# Substitutions in a minibinder against a ThiS family protein

The target is a ThiS family protein from Moorella thermoacetica.

Target sequence: MTTIKVQYFGVPRLLTGKARDVFSFPGDGVTLEAILARIGEAYGPQVLRECRRYLIVAHDPHTGRQHRVSPGAEGCLLSNGWTLQFITPITGG

Starting binder sequence: VSRRERWEAMFRAKSRRMTSNERVTLWAYAMFRTVADDAEDMPEDEKLSDAAIAGLITFMIEHAADRYAEWRRRQ

Structure prediction before any mutation:
């Protein structure tokens, strides 16, 4: 069982209407795509499409480190108790 | 007048007398406030440390730099 906390900042918070979510998944570890699918189930495909465009950061509580993750990229699994943070990117002209 | 148009007009008016450093400082404050204000609205057991907030701001800056580099390559 892998439990992931999700935190929304800026536009993601406005679109979901929530500051945070908690999702649980079977198995050891979870992919970003599985978490995104849950967001799509919770808020619909339009919100999911926007969330895939945002800056997404994974926070590892064991080390205190944060690192960016990207949709569609081959990445490591997120572990139980990690936090996934969605942030409005800085838009350039 | 849309909200975006009002913000653009206000920014233009304020930036007429700003140095480049003052403009960068304004953008940094805007980024910090976005993350910091939303972080203060978290449950106590999910509040971000100052270091975690700074980390998020750093990723926003790095993302902007990546987008600028991409734009440069397409010129």

All structures and outcomes here are computed predictions, not measurements.

## Round 1: M42D + E46D

The starting binder has no reliable docked position, so its contacts are unknown. What happens when its loop residues Met42 and Glu46 both become aspartate?

Result: The pair is disfavored by the calculation. Docking stays uncertain, so no contact explains why. The starting design remains the reference, the best design so far.

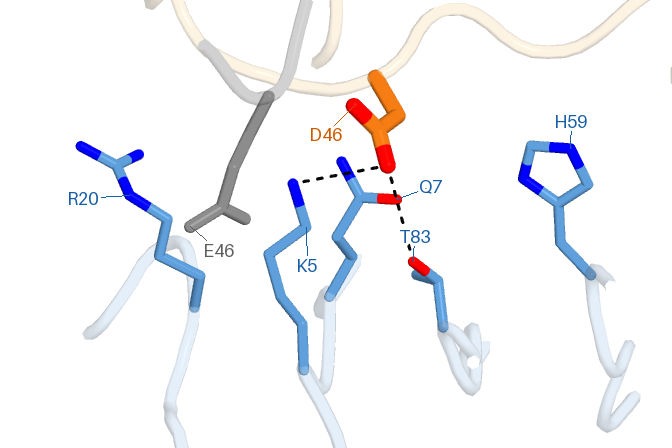
E46D, with the old side chain gray, the new one orange, and target residues including Lys5, Gln7 and Arg20 blue. The close-ups each come from a single predicted structure, whose polar contacts are dashed; the text goes by what most predictions agree on, which may be fewer bonds.

## Round 2: V35I + A64M

How do larger hydrophobic side chains fare in place of binder Val35 in helix 2 and Ala64 in helix 3?

Result: They are predicted to be neutral. The binder still cannot be placed reliably, and the reference stands.

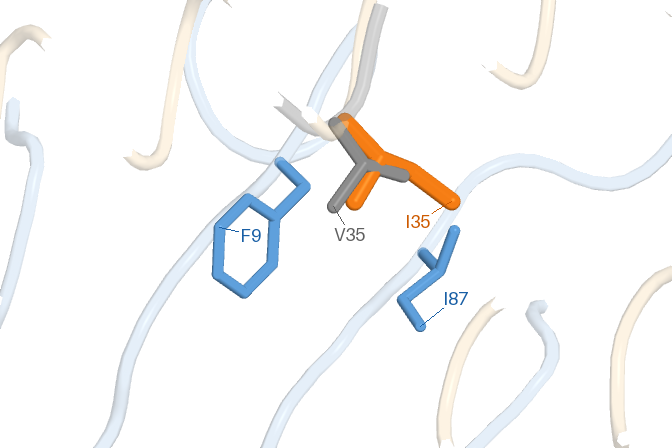
V35I with target Phe9 and Ile87.

## Round 3: L48F

What does an aromatic ring do in place of Leu48, in a binder loop?

Result: The variant ranks worse and is dropped. Its placement is too uncertain to suggest a cause.

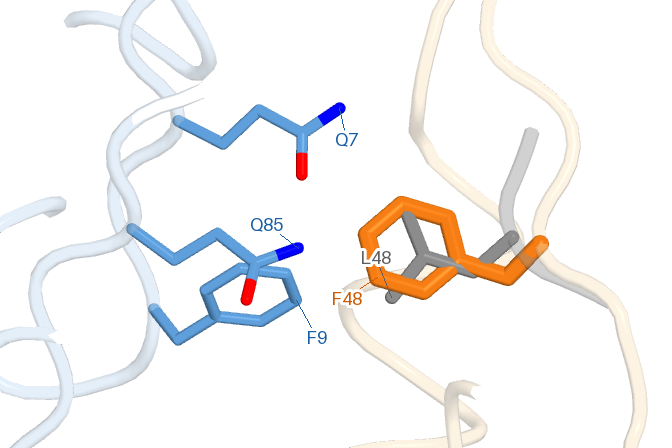
L48F with target Gln7, Phe9 and Gln85.

## Round 4: V35S + M60L

What if binder Val35 becomes a small, polar serine while Met60, in helix 3, becomes a branched leucine?

Result: Predicted binding is weaker, and neither substitution is kept. There is no dependable model of the complex, and their effects cannot be separated.

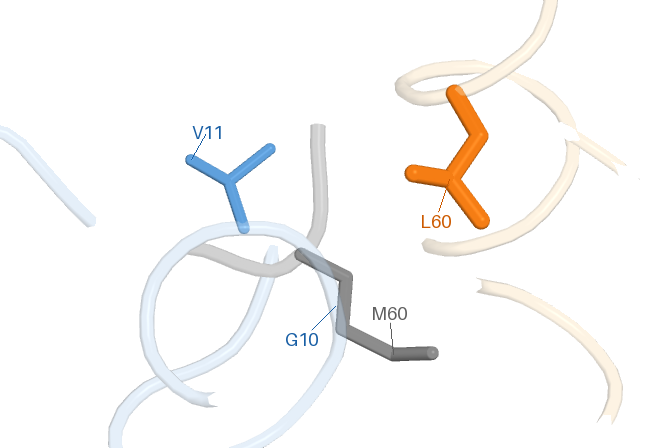
M60L with target Gly10 and Val11, the old binder overlaid on the new pose.

## Round 5: L56M

How does flexible methionine compare with Leu56 in the binder's helix 3?

Result: It ranks about the same, leaving the reference unchanged. The model does place Met56 against target Phe9, Gln85 and Ile87, a largely hydrophobic patch, but this brings no clear advantage.

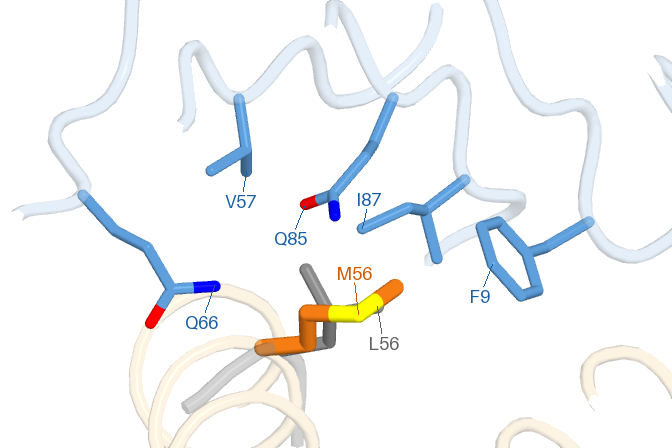
L56M with target Phe9, Gln85 and Ile87.

## Round 6: L56D

What if the same binder leucine becomes a negatively charged aspartate?

Result: The substitution is predicted to be deleterious and is discarded. Docking is uncertain, though a charge would plausibly be costly near the hydrophobic patch that Met56 reaches.

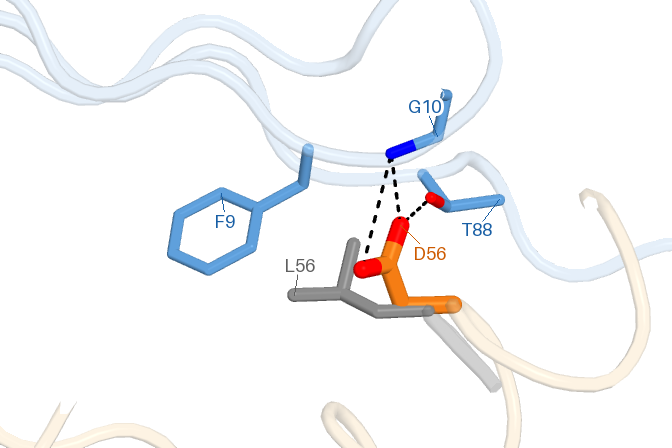
L56D with target Phe9, Gly10 and Thr88, the old binder overlaid on the new pose.

## Round 7: F59L

Binder Phe59, in helix 3, also has no established contacts. What follows when leucine replaces it?

Result: The variant ranks better and becomes the reference. The binder now has a defined position, with Leu59 against target Val57 and Gln66. A smaller hydrophobic side chain may fit here more easily than a rigid ring.

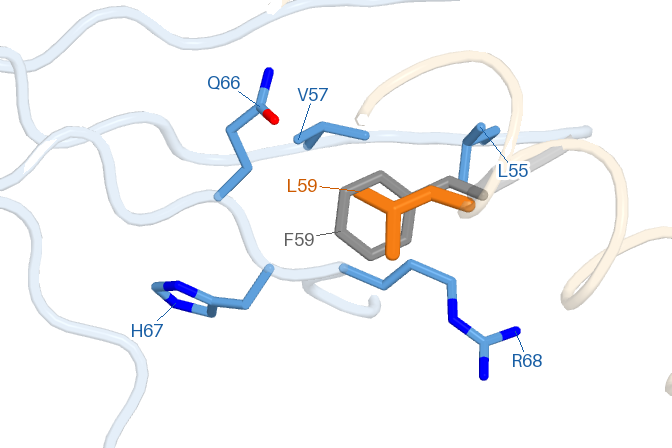
F59L with target Val57, Gln66 and His67.

## Round 8: R12N + A52Q

Binder Arg12, in helix 1, has no consistent target contact, while Ala52, in helix 3, makes a backbone hydrogen bond to target Gln66. What do amide side chains do at both positions?

Result: The pair is favored by the calculation and carried forward. Asn12 has no regular partner either, and Gln52 keeps the backbone bond. Binder Met60 gains a backbone hydrogen bond to target Tyr54, while binder Leu56 loses target Phe9. These contacts do not clearly explain the gain, and neither substitution can take sole credit.

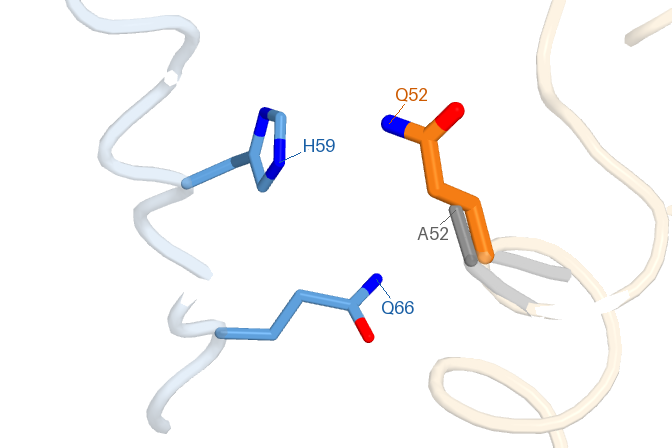
A52Q with target His59 and Gln66.

## Round 9: H63F

Binder His63, in helix 3, rests against target Tyr54 and Leu55 and hydrogen-bonds to the target's Tyr54 backbone and Arg68. What happens with a nonpolar ring instead?

Result: Predicted binding is far stronger, making this the reference. Phe63 gives up the hydrogen bonds and lies against all three residues. In helix 2, binder Ala30 now meets target Pro89, and binder Met31 meets target Tyr54 and Leu55. Phenylalanine is easier to bury than histidine, which may let both helices close around this hydrophobic patch.

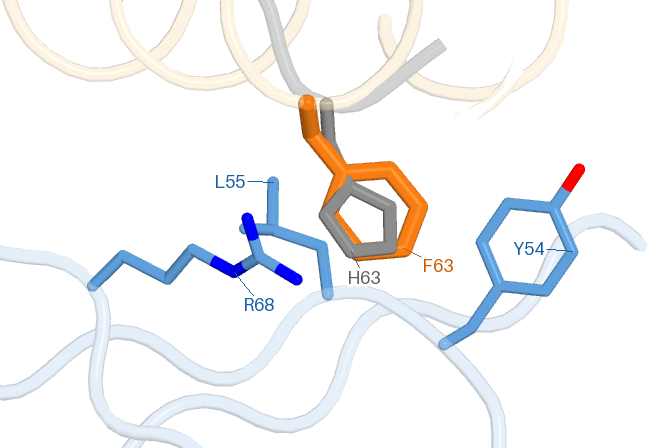
H63F with target Tyr54, Leu55 and Arg68.

## Round 10: D38E + E46D

Binder Asp38, in helix 2, touches target Phe9, hydrogen-bonds to the target's Gly10 backbone, and holds target Arg13 through a salt bridge and a backbone hydrogen bond. Binder Glu46 pairs with target Arg20. What if the two acids trade lengths?

Result: The exchange is predicted to be neutral and is not kept. Glu38 loses both bonds to Arg13, while Asp46 retains Arg20 and adds a salt bridge to target Lys5 and a backbone hydrogen bond to target Gln7. Gains and losses may cancel.

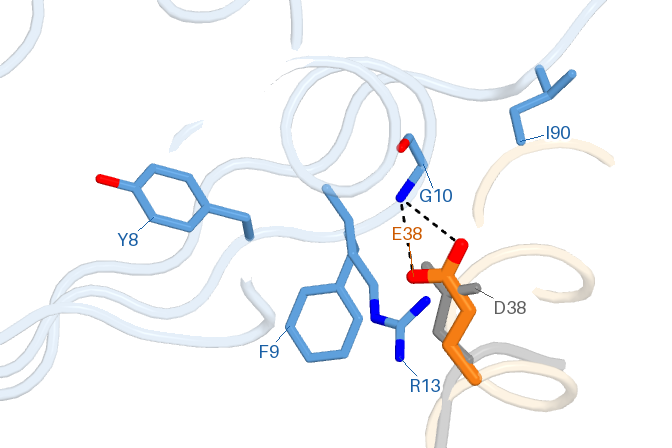
D38E with target Phe9, Gly10 and Arg13.

## Round 11: D66M

Binder Asp66, in helix 3, forms a salt bridge with target Arg68. How does uncharged methionine compare?

Result: Predicted binding is about the same, so the reference stays. Met66 lies against Arg68, suggesting that packing can stand in for this charge pair.

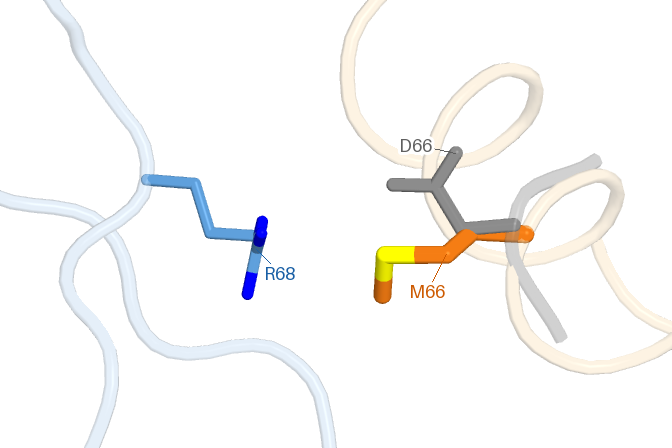
D66M with target Arg68.

## Round 12: M42V + M60F

Binder Met42 touches target Phe9, and binder Met60 touches target Leu55. What comes of shortening the first and making the second aromatic?

Result: The pair is strongly disfavored by the calculation and dropped. Val42 leaves Phe9 and only grazes target Arg20, while Phe60 reaches target Leu55 and Pro89. The binder shifts, losing the Ala30 and Met31 contacts gained in round 9. Crowding at 60, lost packing at 42, or both could be responsible.

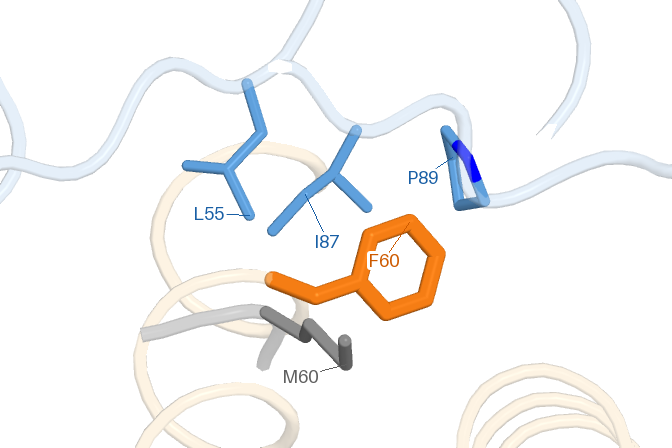
M60F with target Leu55, Ile87 and Pro89.

## Round 13: D45H + E46D

In the binder's loop, Asp45 brushes target Arg20 and Glu46 forms a salt bridge with it. What do histidine and a shorter acid do here?

Result: The variant ranks level with the reference and is not adopted. His45 makes only faint contact, and Asp46 again bonds to target Lys5, Gln7 and Arg20. Extra polar bonds may add little where water competes for them.

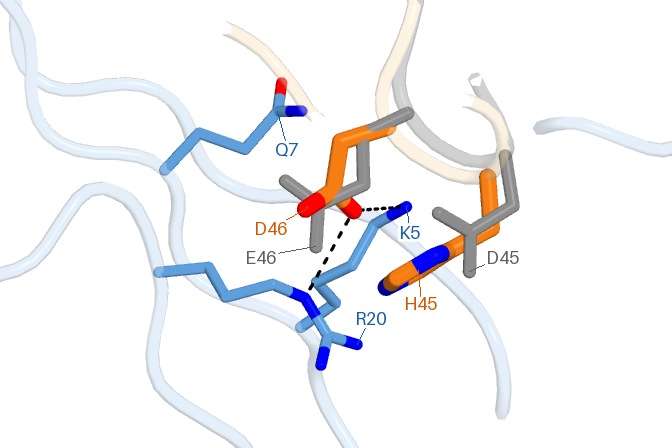
D45H + E46D with target Lys5, Gln7 and Arg20.

## Round 14: M31V + L56G

Binder Met31 sits among target Tyr54, Leu55, Ile87 and Pro89, and binder Leu56 meets target Val57. What if both shrink?

Result: The design ranks far worse and is discarded. Val31 keeps only Pro89, Gly56 scarcely reaches the target, and the binder shifts. Lost hydrophobic packing is a likely cause, and glycine may also destabilize helix 3, but neither substitution is tested alone.

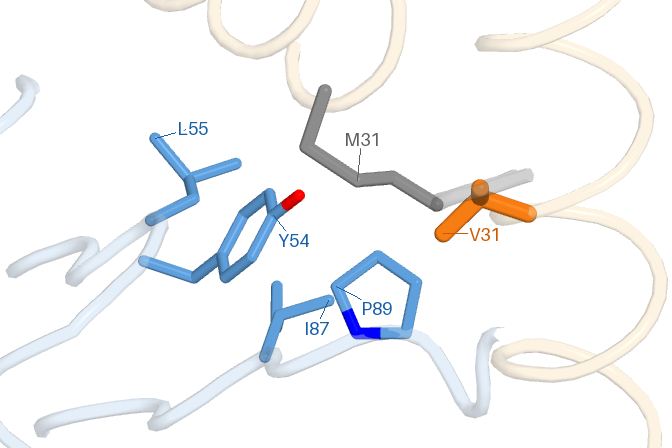
M31V with target Tyr54, Leu55, Ile87 and Pro89.

## Round 15: L56W

How does tryptophan fare in place of binder Leu56, beside target Val57?

Result: It is predicted to be deleterious, so leucine stays. Trp56 touches target Phe9, Val57 and Gln85 and hydrogen-bonds to target Gln66 and Gln85, but binder Asp38 loses its salt bridge to target Arg13. Accommodating the large ring may cost more than its new contacts return.

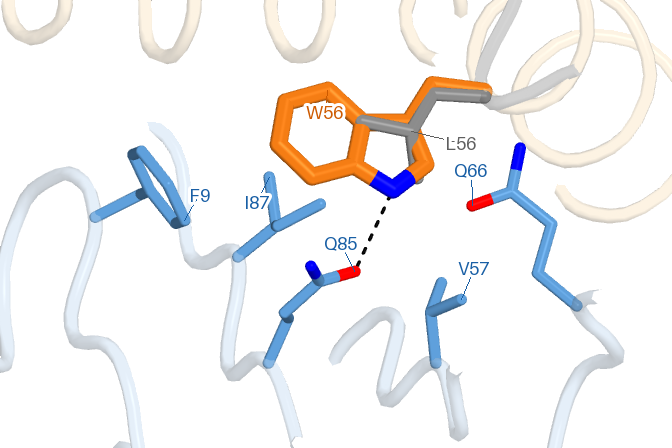
L56W with target Phe9, Val57, Gln66 and Gln85.

## Round 16: D38W + A51Q

Binder Asp38 bonds to target Gly10 and Arg13, while binder Ala51, in helix 3, just reaches target Gln66. What happens when both grow?

Result: Predicted binding is far weaker, and the reference holds. Trp38 lies against target Phe9, Arg13, Leu14 and Ile90 but makes none of aspartate's polar bonds, and Gln51 remains marginal. Losing those bonds is the likelier cause, although A51Q could contribute.

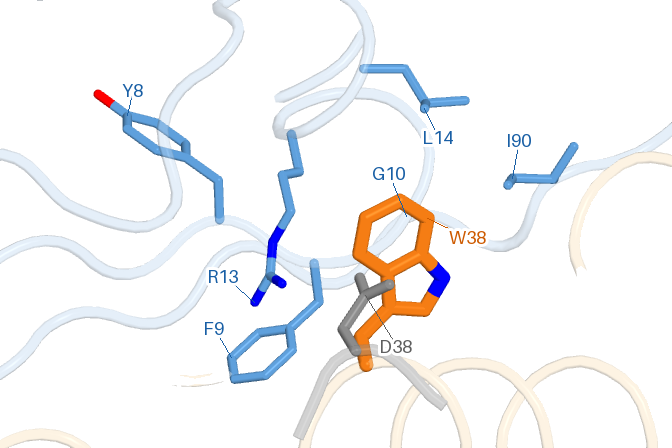
D38W with target Phe9, Arg13, Leu14 and Ile90.

## Round 17: L59V

Binder Leu59 now contacts target Val57, Gln66 and His67. What does the shorter valine do?

Result: The substitution is predicted to be neutral and is not carried forward. Val59 meets target Leu55 and Arg68 instead, suggesting that this region accepts compact aliphatic side chains in more than one arrangement.

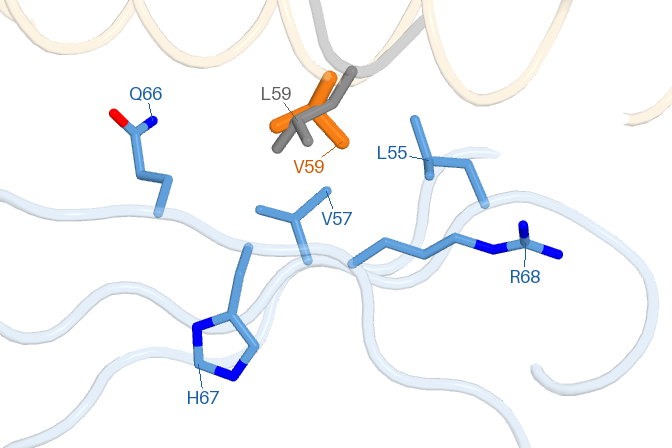
L59V with target Leu55, Val57 and Arg68.

## Round 18: Q52E + F63H

Binder Gln52 makes a backbone hydrogen bond to target Gln66, and binder Phe63 lies against target Tyr54, Leu55 and Arg68. What if 52 becomes acidic and 63 returns to histidine?

Result: The calculation strongly disfavors the pair, which is dropped. Glu52 adds a hydrogen bond to target His59, but His63 touches only Leu55, and the helix 2 contacts from round 9 disappear. Since that round tests position 63 alone, the reversal probably explains much of the loss.

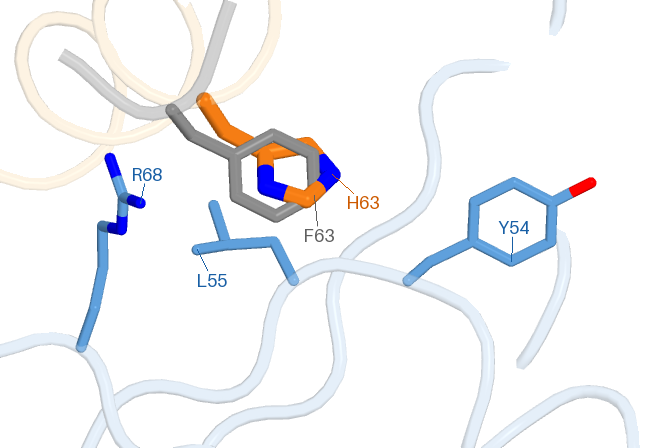
F63H with target Tyr54, Leu55 and Arg68.

## Round 19: L59K

What happens when lysine replaces binder Leu59 against target Val57, Gln66 and His67?

Result: It ranks far worse, and leucine is retained. Lys59 keeps the same neighbors, but binder Ala30 loses target Pro89, and binder Met31 loses target Leu55 and Ile87. A positive charge beside hydrophobic Val57 and near target Arg68 may unsettle the wider interface.

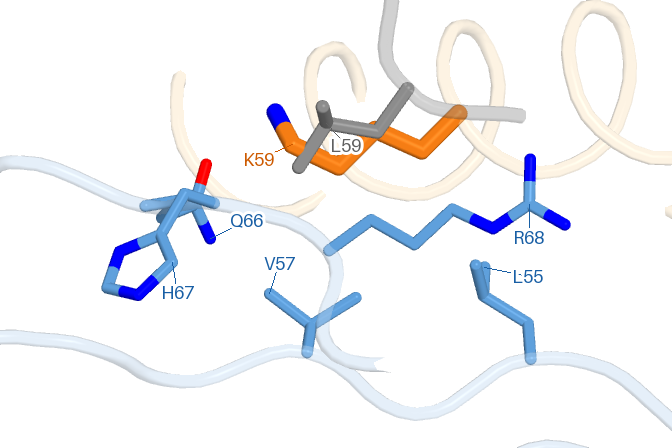
L59K with target Val57, Gln66, His67 and Arg68.

## The final design: R12N + A52Q + F59L + H63F

The best design is the reference from round 9. It ranks far better than the start, and its interface is predicted with confidence.

Final sequence: VSRRERWEAMFNAKSRRMTSNERVTLWAYAMFRTVADDAEDMPEDEKLSDAQIAGLITLMIEFAADRYAEWRRRQ

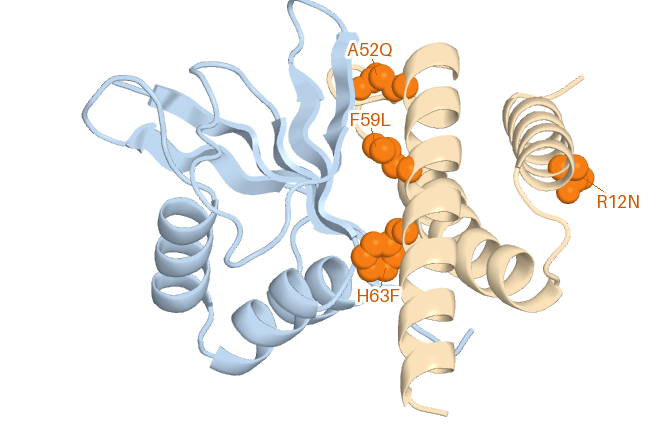
The final complex, with the target pale blue, the binder pale orange, and the side chains changed by R12N + A52Q + F59L + H63F as orange spheres.

## What does this target want from a binder?

The predictions favor a hydrophobic face, built mainly from helices 2 and 3, covering target Phe9, Tyr54, Leu55, Val57, Ile87 and Pro89. The clearest preferences in the binder are phenylalanine over histidine at 63, and leucine or valine at 59. Position 56 appears to suit a medium-sized hydrophobic residue. Binder Met31 also seems central, since every large setback strips away some of its contacts, though it is never changed alone.

Around that face, the models pair binder Asp38 and Asp41 with target Arg13, and binder Glu46 with target Arg20. The binder tolerates swapping the acids at 38 and 46 together, and its Asp66 salt bridge is replaceable.

The calculation disfavors lysine at binder position 59, aspartate or tryptophan at 56 and, in the starting design, phenylalanine at 48. Paired substitutions also caution against shrinking 31 and 56, shortening 42 while enlarging 60, or replacing the acid at 38 with a bulky ring. More contacts at one position need not strengthen predicted binding, especially when they cost contacts elsewhere.